The target is the type II nicking enzyme V.NmeAIP from Neisseria meningitidis.

Target sequence: MTDIFTTSKRSFVMLKIHSKETKPEVLVRKFLFFQGFRYRKNDKRYVGKPDIVLSKYKTVVFIHGCFWYGHSCNKGHIPKSNTDFWLEKITKNCERDIKNETELEKIGFKVIVVWECELKNKAICRERLNRLVREIKDAV

Starting nanobody: QLQLVESGGGLVQAGGSMRLSCAASRNIEDFVLGWHRQAPGKQRELVAKILGLFIFYADSVKGRFTISRDNTKNTVYLQMNSLKVEDTAVYYCAAPEGTTYPAYWGQGTQVTVSS

The predicted pose of the binder on its target:
């Protein structure tokens, strides 16, 4: 008799992150599997090909690279060389992201974004993953 | 498709230590594997589980028990320290139901802690 959902929220321990070979999306998917969630990955039926689709919760999860989306963290700064080029690419990515999120929300999906920088530090990563579980389970 | 065999149980005095092993018949890297226990007259309860970087412990065993795995040996371990009489139970190795597979259970190994 396994009580995965009752005890999973804030009690898990996290080992050292193996950053060299573990992609952020794989880390998040394994965590959700460990917590007992069922999901589909890279489902082409949904705009933006969300990294994770949790149909039971009407929820999609995107894992975003901080550089490519110009996130406010250290990794999201725009290079001083070729600034116009990089700003245009980041702006296009952000515009596409907003459009995809809007379309997903129109069909009833909750959209959650997990940033790469939130997954690098063990303590920050643990807190983010705990929050992710709460965000998935929360109604609207 | 997955066979799980526990070993390492027996009799130990309170305050003592014991290590349980769970040998799996195939690669365990993608399974959530864990230890459950059932004391006489009680419901079976989750003790600890592991997948990749993630570990869970029941509150009753935190700080005393350590789960680990060796993927090259397809084996999961439970190191039990500072044992108490209330830890007396049959301990089962298990993988809960996943997306593409049913739940798997071992046969159990008895752990008895004497005062």
């Amino acid at each position: 008799m396994t009580d995965i959902f009752t005890t999973s929220k804030r009690s898990f321990v996290m080992l050292k992150i193996h950053s060299k070979e573990t992609k952020p999306e794989v880390l998040v998917r394994k965590f959700l599997f460990f917590q007992g969630f069922r999901y589909r990955k890279n489902d082409k039926r949904y705009v933006g090909k969300p990294d994770i689709v949790l149909s039971k919760y009407k929820t999609v999860v995107f894992i975003h690279g901080c550089f490519w989306y110009g996130h406010s963290c250290n990794k999201g700064h725009i290079p001083k060389s070729n600034t116009d080029f990089w700003l245009e690419k980041i702006t296009k990515n952000c515009e596409r992201d907003i459009k995809n999120e809007t379309e997903l929300e129109k069909i009833g999906f909750k959209v959650i974004v997990v940033w790469e920088c939130e997954l690098k530090n063990k303590a920050i990563c643990r807190e983010r993953l705990n929050r992710l579980v709460r965000e998935i389970k929360d109604a609207v | 498709q997955l066979q799980l065999v526990e070993s390492g149980g027996g009799l130990v005095q309170a305050g003592g230590s014991m290590r349980l092993s769970c040998a799996a018949s195939r690669n365990i890297e993608d399974f959530v594997l864990g230890w459950h226990r059932q004391a006489p007259g009680k419901q079976r309860e989750l003790v600890a589980k592991i997948l990749g970087l993630f570990i869970f412990y029941a509150d009753s065993v935190k700080g005393r028990f350590t789960i680990s795995r060796d993927n090259t040996k397809n084996t999961v371990y439970l190191q039990m320290n500072s044992l108490k009489v209330e830890d007396t139970a049959v301990y089962y190795c298990a993988a809960p139901e996943g997306t593409t597979y049913p739940a798997y259970w071992g046969q159990g190994t008895q752990v008895t802690v004497s005062s």

Every structure and every effect on binding described here is predicted by computation, not measured.

Round 1 makes L53M in the binder's CDR2 (numbering is sequential along each chain), and predicted affinity increases. Both residues form a backbone hydrogen bond with target L15, but where leucine rests against target L15 and I17, methionine reaches M14, I17 and the helix residue L27. The longer, more flexible chain probably fits this hydrophobic patch better. Although binder G98 loses a hydrogen bond to target R38, this becomes the working design.

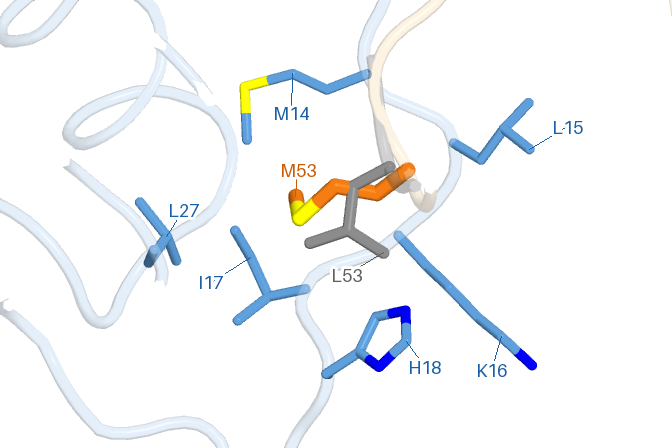
L53M, with the old side chain gray, the new one orange, and target residues including M14, L15, I17 and L27 blue. The close-ups each come from a single predicted structure, whose polar contacts are dashed; the discussion ignores those that don't recur across predictions.

Round 2 changes the neighbouring position with G52D, which is predicted to be beneficial. Glycine only grazes target L15, whereas aspartate lies against target K30 and forms a salt bridge with it. Placing an acid beside that lysine is a plausible source of the gain, and D52 is kept.

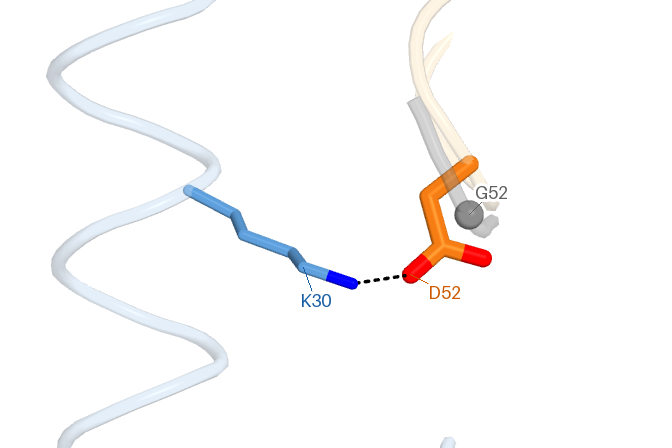
G52D beside target K30.

Round 3 combines L51I in CDR2 with P96E and T99D in CDR3, and the result is expected to be a much weaker binder. I51 retains target K30 and F34 but loses F33, position 96 moves from target F5 to F33, and D99 just brushes target K41. The pose shifts, and binder E97 loses its salt bridge to target R38. No single mutation can be blamed, and none is carried forward.

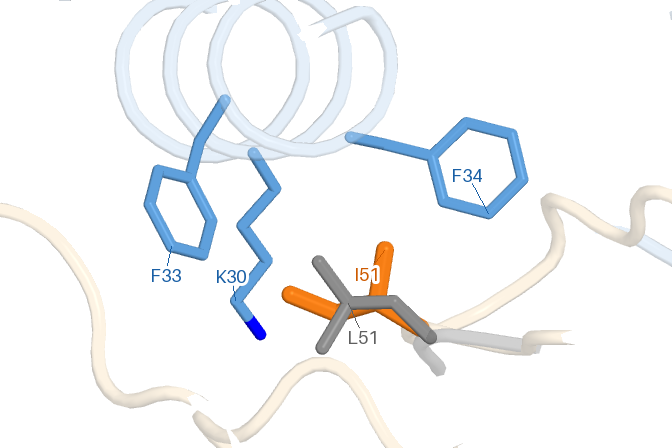
L51I with target K30, F33 and F34.

Round 4 tries V32L in CDR1, F56Y in CDR2 and P96E, a set predicted to be slightly helpful. The larger L32 adds target F5 to valine's contacts with F33 and F34, and Y56 keeps target F34 while adding T7. E96 stays against target F5, as proline does, and takes over the R38 salt bridge from binder E97, though it sits near the like charge of target D3. Binder L46 and K49 also close in on F5, so better burial of that ring may contribute. All three mutations join the working design, with the credit undivided.

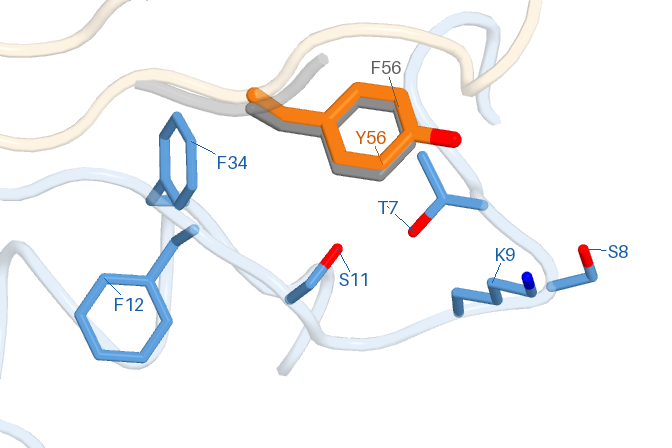
F56Y among target residues including T7, S11, F12 and F34.

In round 5, the binder receives G34F in CDR1 along with Y56H and E96Y, and predicted affinity decreases sharply. The complex cannot be modelled reliably, so there are no new contacts to trust. In the working design, binder G34 lies just within reach of target F5, where a ring might not fit, and E96 pairs with target R38 through a charge that tyrosine lacks. Either could matter, as could the change at 56. The set is dropped.

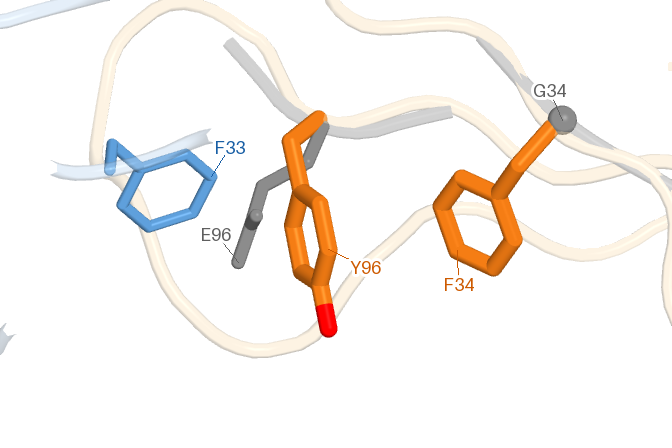
E96Y and G34F near target F33, with the old binder superimposed on the new pose.

Round 6 tests Y101F in CDR3, which is predicted to be neutral. Neither ring makes a lasting contact with the target, so the hydroxyl appears to matter little. Elsewhere, binder D52 picks up target H18 and binder H36 stops packing against target I4. The working design keeps tyrosine.

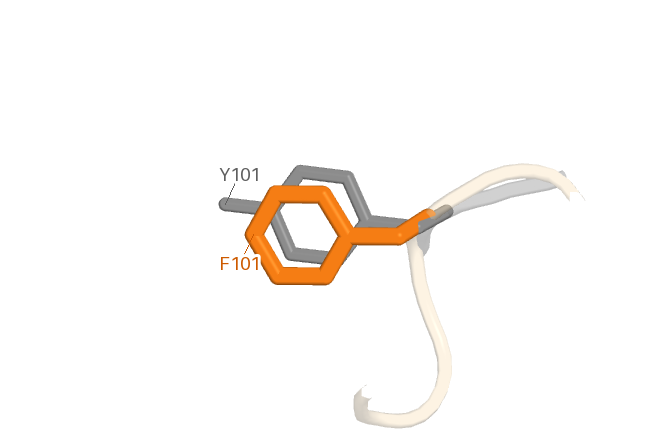
Y101F, with no target residue near enough to draw.

Round 7 brings together G34Y, K49I and G98E, one in each CDR, and is predicted to be strongly deleterious. No dependable pose emerges. In the working design, binder K49 lies against target F5 and F34 and hydrogen bonds to both backbones, which an isoleucine side chain cannot do. The other mutations put bulk where glycines skim target F5 and F33. Lost bonds and crowding are both reasonable suspects, and all three mutations are discarded.

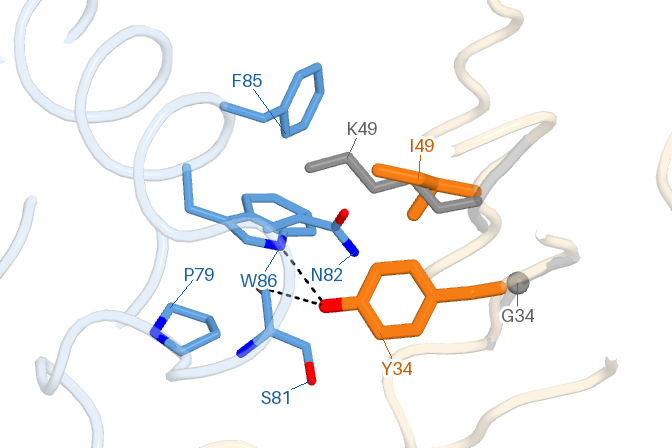
K49I and G34Y with target P79, S81, N82, F85 and W86, the old binder overlaid on the new pose.

Round 8 takes T99D alone, and predicted affinity is essentially unchanged. Threonine rests on target F33 and R38, while aspartate makes only glancing contact with R38 and Y39. New contacts from binder E96 to target I4, including a hydrogen bond to its backbone, may offset the lost packing. The mutation is not adopted.

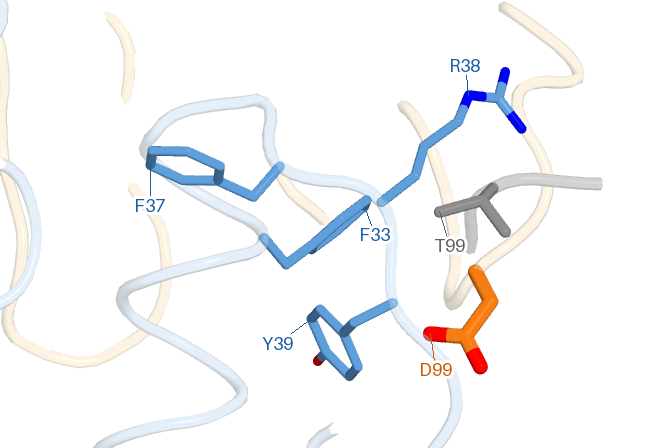
T99D alongside target F33, F37, R38 and Y39.

With L32I in round 9, the nanobody is expected to be a weaker binder. Isoleucine holds target F33 and F34 but loses F5. The pose shifts, and framework residue H36 gives up its packing against target I4 and F5 and its hydrogen bond to the I4 backbone, despite some gains elsewhere. Leucine branches farther from the main chain, and that shape seems better at holding the target's N-terminal segment in place. L32 stays.

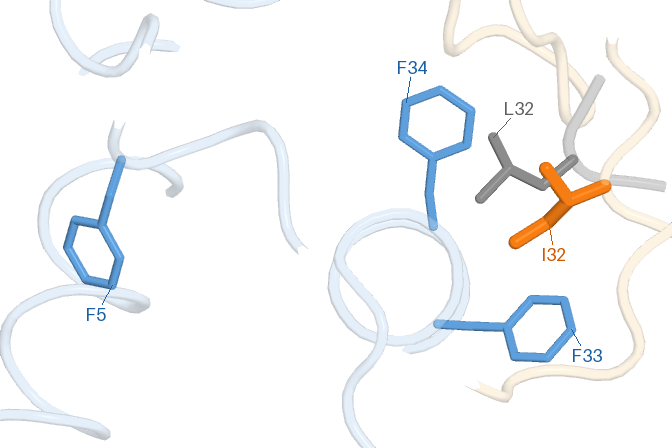
L32I with target F5, F33 and F34.

Round 10 introduces F54W in CDR2, which is predicted to be very harmful. Phenylalanine sits in a largely hydrophobic pocket formed by target F12, M14, L27, K30, F31, F34 and L129. Tryptophan occupies the same site but loses M14 and L129. A larger ring reaching less of the pocket suggests that it cannot seat as well, and F54 is retained.

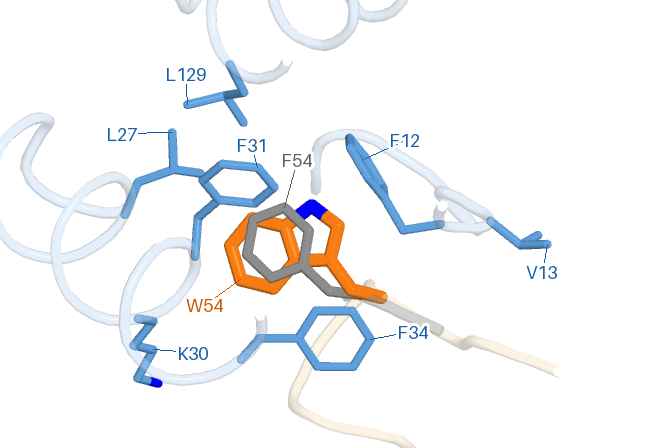
F54W amid target residues including F12, L27, F31, F34 and L129.

Round 11 makes K49N, M53L and Y56S, all in CDR2, and gives a large decrease in predicted affinity. The shorter N49 still touches target F5 and F34 but no longer bonds to their backbones. L53 trades target I17 and L27 for K16, and S56 leaves target T7 while forming hydrogen bonds to R10 and the S11 backbone. Binder H36 also lets go of target I4 and F5. The new polar contacts apparently fail to cover these losses, whose separate costs are unknown. The working design stands.

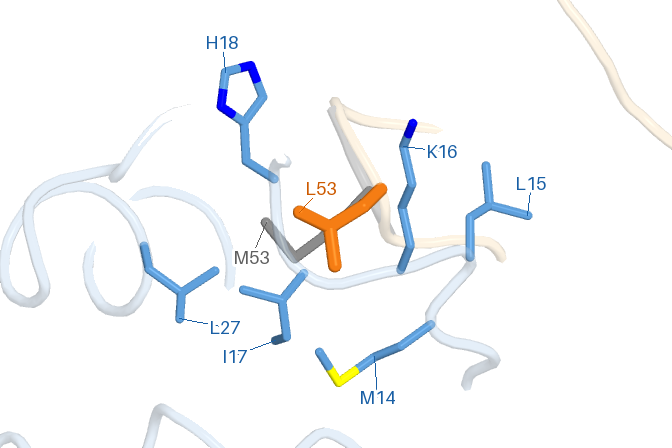
M53L beside target M14 through H18 and L27.

Round 12 stays in CDR2 with K49E, L51Y and M53I, together predicted to be highly deleterious. The binder's placement is too uncertain to interpret, leaving only the old contacts as a guide. Glutamate cannot donate lysine's hydrogen bonds to the target backbone, and tyrosine may be too large for the place L51 fills against target K30, F33 and F34. The part played by M53I cannot be separated out, and nothing is kept.

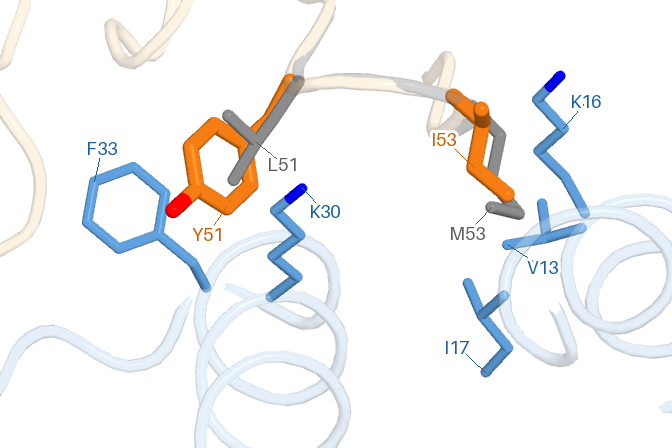
M53I and L51Y with target V13, K16, I17, K30 and F33, the old binder superimposed on the new pose.

Round 13 pairs D52L with P102W in CDR3, and a far weaker binder is expected. The nanobody adopts a different pose, in which L52 meets target H18 and L27 and the aspartate's salt bridge to target K30 is gone. Binder P102 only skims target M1, and tryptophan finds no stable partner. Either mutation could drive the rearrangement, and both are left behind.

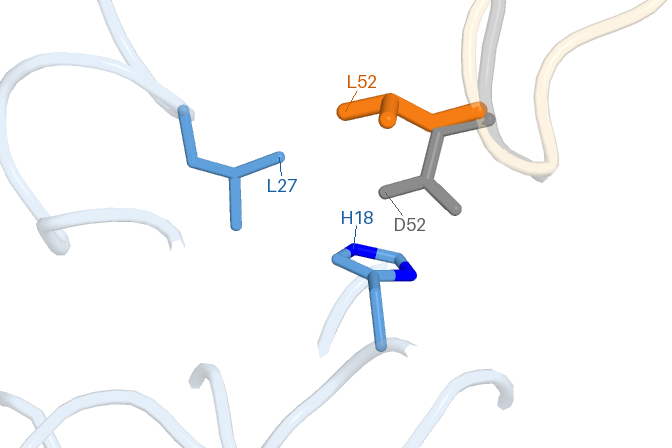
D52L near target H18 and L27, with the old binder overlaid on the new pose.

Round 14 combines L51I with Y101F, and predicted affinity increases slightly. Isoleucine touches target K30, F33 and F34 just as leucine does, and position 101 remains clear of the target. Binder D52 even loses its salt bridge to target K30, so the contacts do not explain the gain. Both mutations enter the working design.

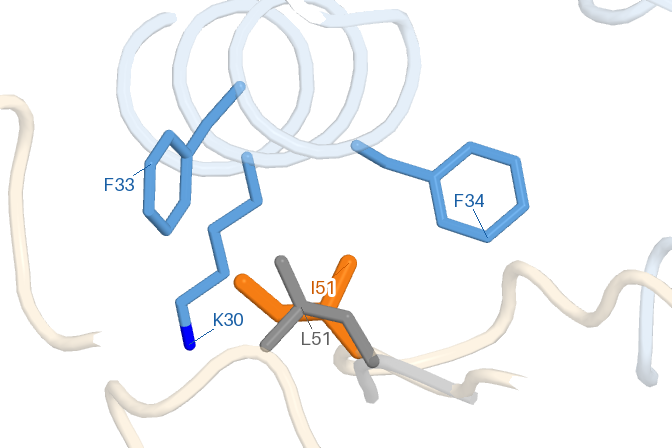
L51I against target K30, F33 and F34.

Round 15 reverses those two with I51L and F101Y and adds A103G in CDR3, a combination predicted to be harmless but no help. Position 51 keeps the same partners, 101 still has none, and removing the methyl group at 103 loosens contact with target I4. Target K30 regains its salt bridge to binder D52 while losing one to binder D30, which may be an even trade. The working design is unchanged.

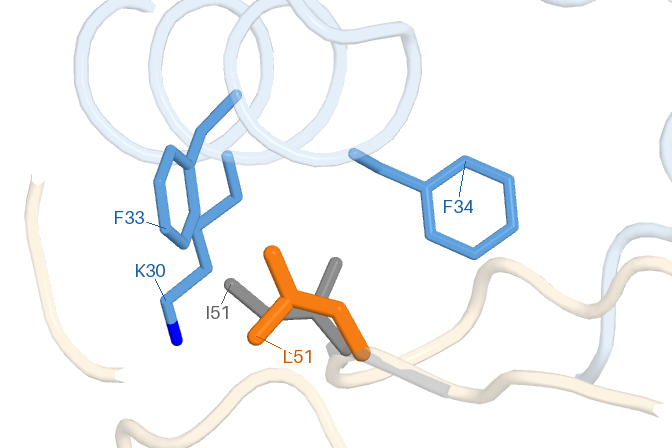
I51L with target K30, F33 and F34.

In round 16, G98L in CDR3 is predicted to be neutral. Leucine settles against target F33, which glycine hardly reaches, while binder H36 loses its packing with target I4. There appears to be room for a hydrophobic side chain here, but filling it is not enough by itself, and the mutation is set aside.

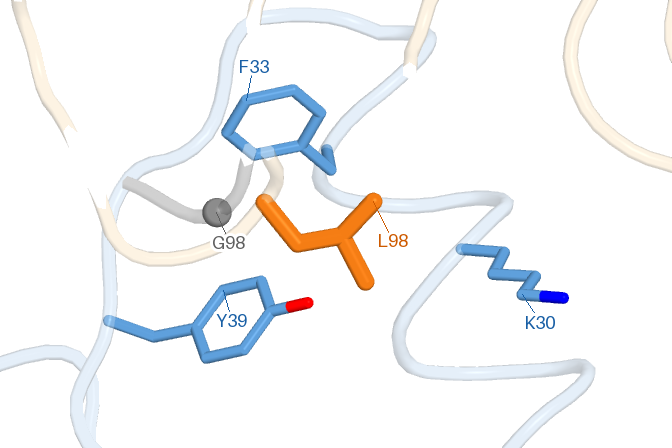
G98L near target K30, F33 and Y39.

Round 17 applies M53I, G98L and T99D together, and the design is expected to be a slightly stronger binder. I53 gives up target I17 but keeps M14, L15, L27 and the backbone hydrogen bond. L98 lies against target K30 and F33. Where T99 rests on target R38 and Y39, D99 forms salt bridges with R29 and K41 and a hydrogen bond to Y39. Binder F101 now reaches target F33 and R38, and binder D52 pairs with target K30 again. G98L and T99D are each neutral alone, so perhaps leucine helps present the acid to this basic patch, although M53I and the changes since round 8 could also contribute. All three are carried forward.

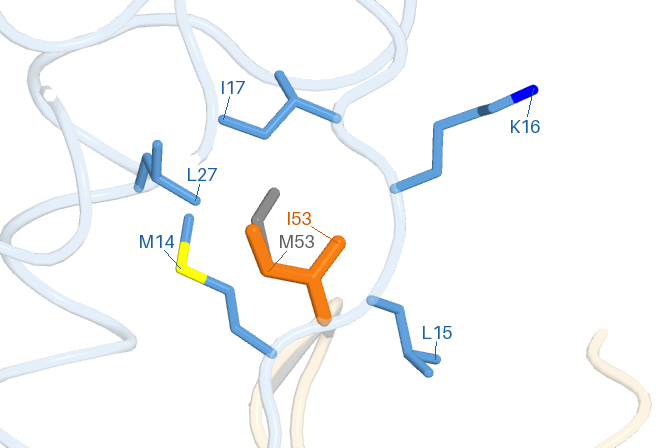
M53I beside target M14, L15, K16, I17 and L27.

Round 18 tests I51L alone, and predicted affinity holds about level. Both isomers contact target K30, F33 and F34, which suggests that either shape serves here. Elsewhere, target K30 gains packing from binder F54 and loses its salt bridge to binder D30. The working design keeps I51.

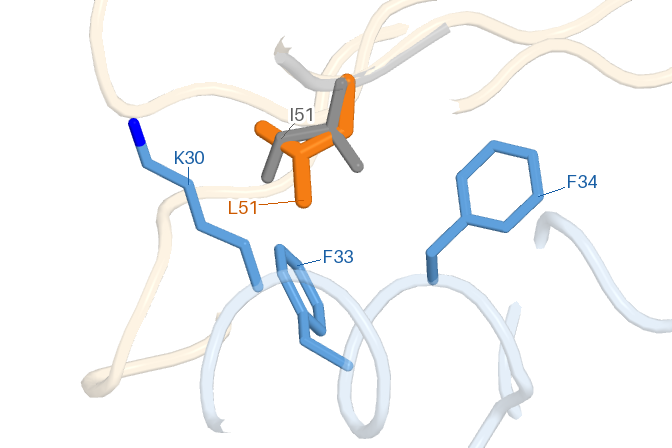
I51L next to target K30, F33 and F34.

The best design is therefore the one from round 17, which is expected to be a much stronger binder than the starting nanobody and has a confidently modelled interface. It carries V32L, L51I, G52D, L53I, F56Y, P96E, G98L, T99D and Y101F. These include the whole set that fares so poorly in round 3, a sign of how much a mutation's predicted effect depends on the surrounding sequence.

Final nanobody: QLQLVESGGGLVQAGGSMRLSCAASRNIEDFLLGWHRQAPGKQRELVAKIIDIFIYYADSVKGRFTISRDNTKNTVYLQMNSLKVEDTAVYYCAAEELDTFPAYWGQGTQVTVSS

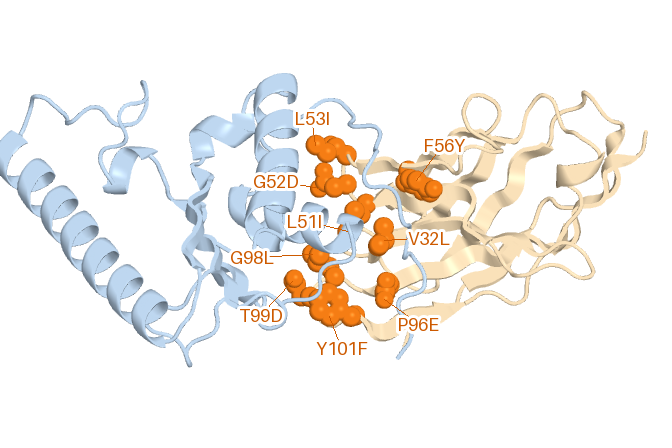
The whole final complex, with the target pale blue, the binder pale orange, and side chains that differ from the start as orange spheres.

Against this target, the predictions favor a hydrophobic core built on CDR2. Binder positions 53 and 55 pair their backbones with target L15 and V13, while phenylalanine at 54 fills the pocket lined by target F12, L27, F31 and F34. Position 51 takes leucine or isoleucine, 53 suits an aliphatic or methionine side chain that reaches target L27, and 56 stays aromatic in every favored design. On the target's N-terminal segment, the preferred arrangement surrounds F5 with leucine at binder position 32, histidine at 36, and a lysine at 49 that can hydrogen bond to the target backbone.

Around that core, the predictions favor acids facing the target's basic residues: binder D52 at K30, E96 at R38, and D99 at R29 and K41, with binder L98 against target F33. Among those, only D52 shows a predicted benefit on its own. The clearest things to avoid are tryptophan at binder position 54 and isoleucine at 32. Aromatic rings in place of binder G34 and replacements for K49 also look unfavorable, though that evidence comes only from combined mutations.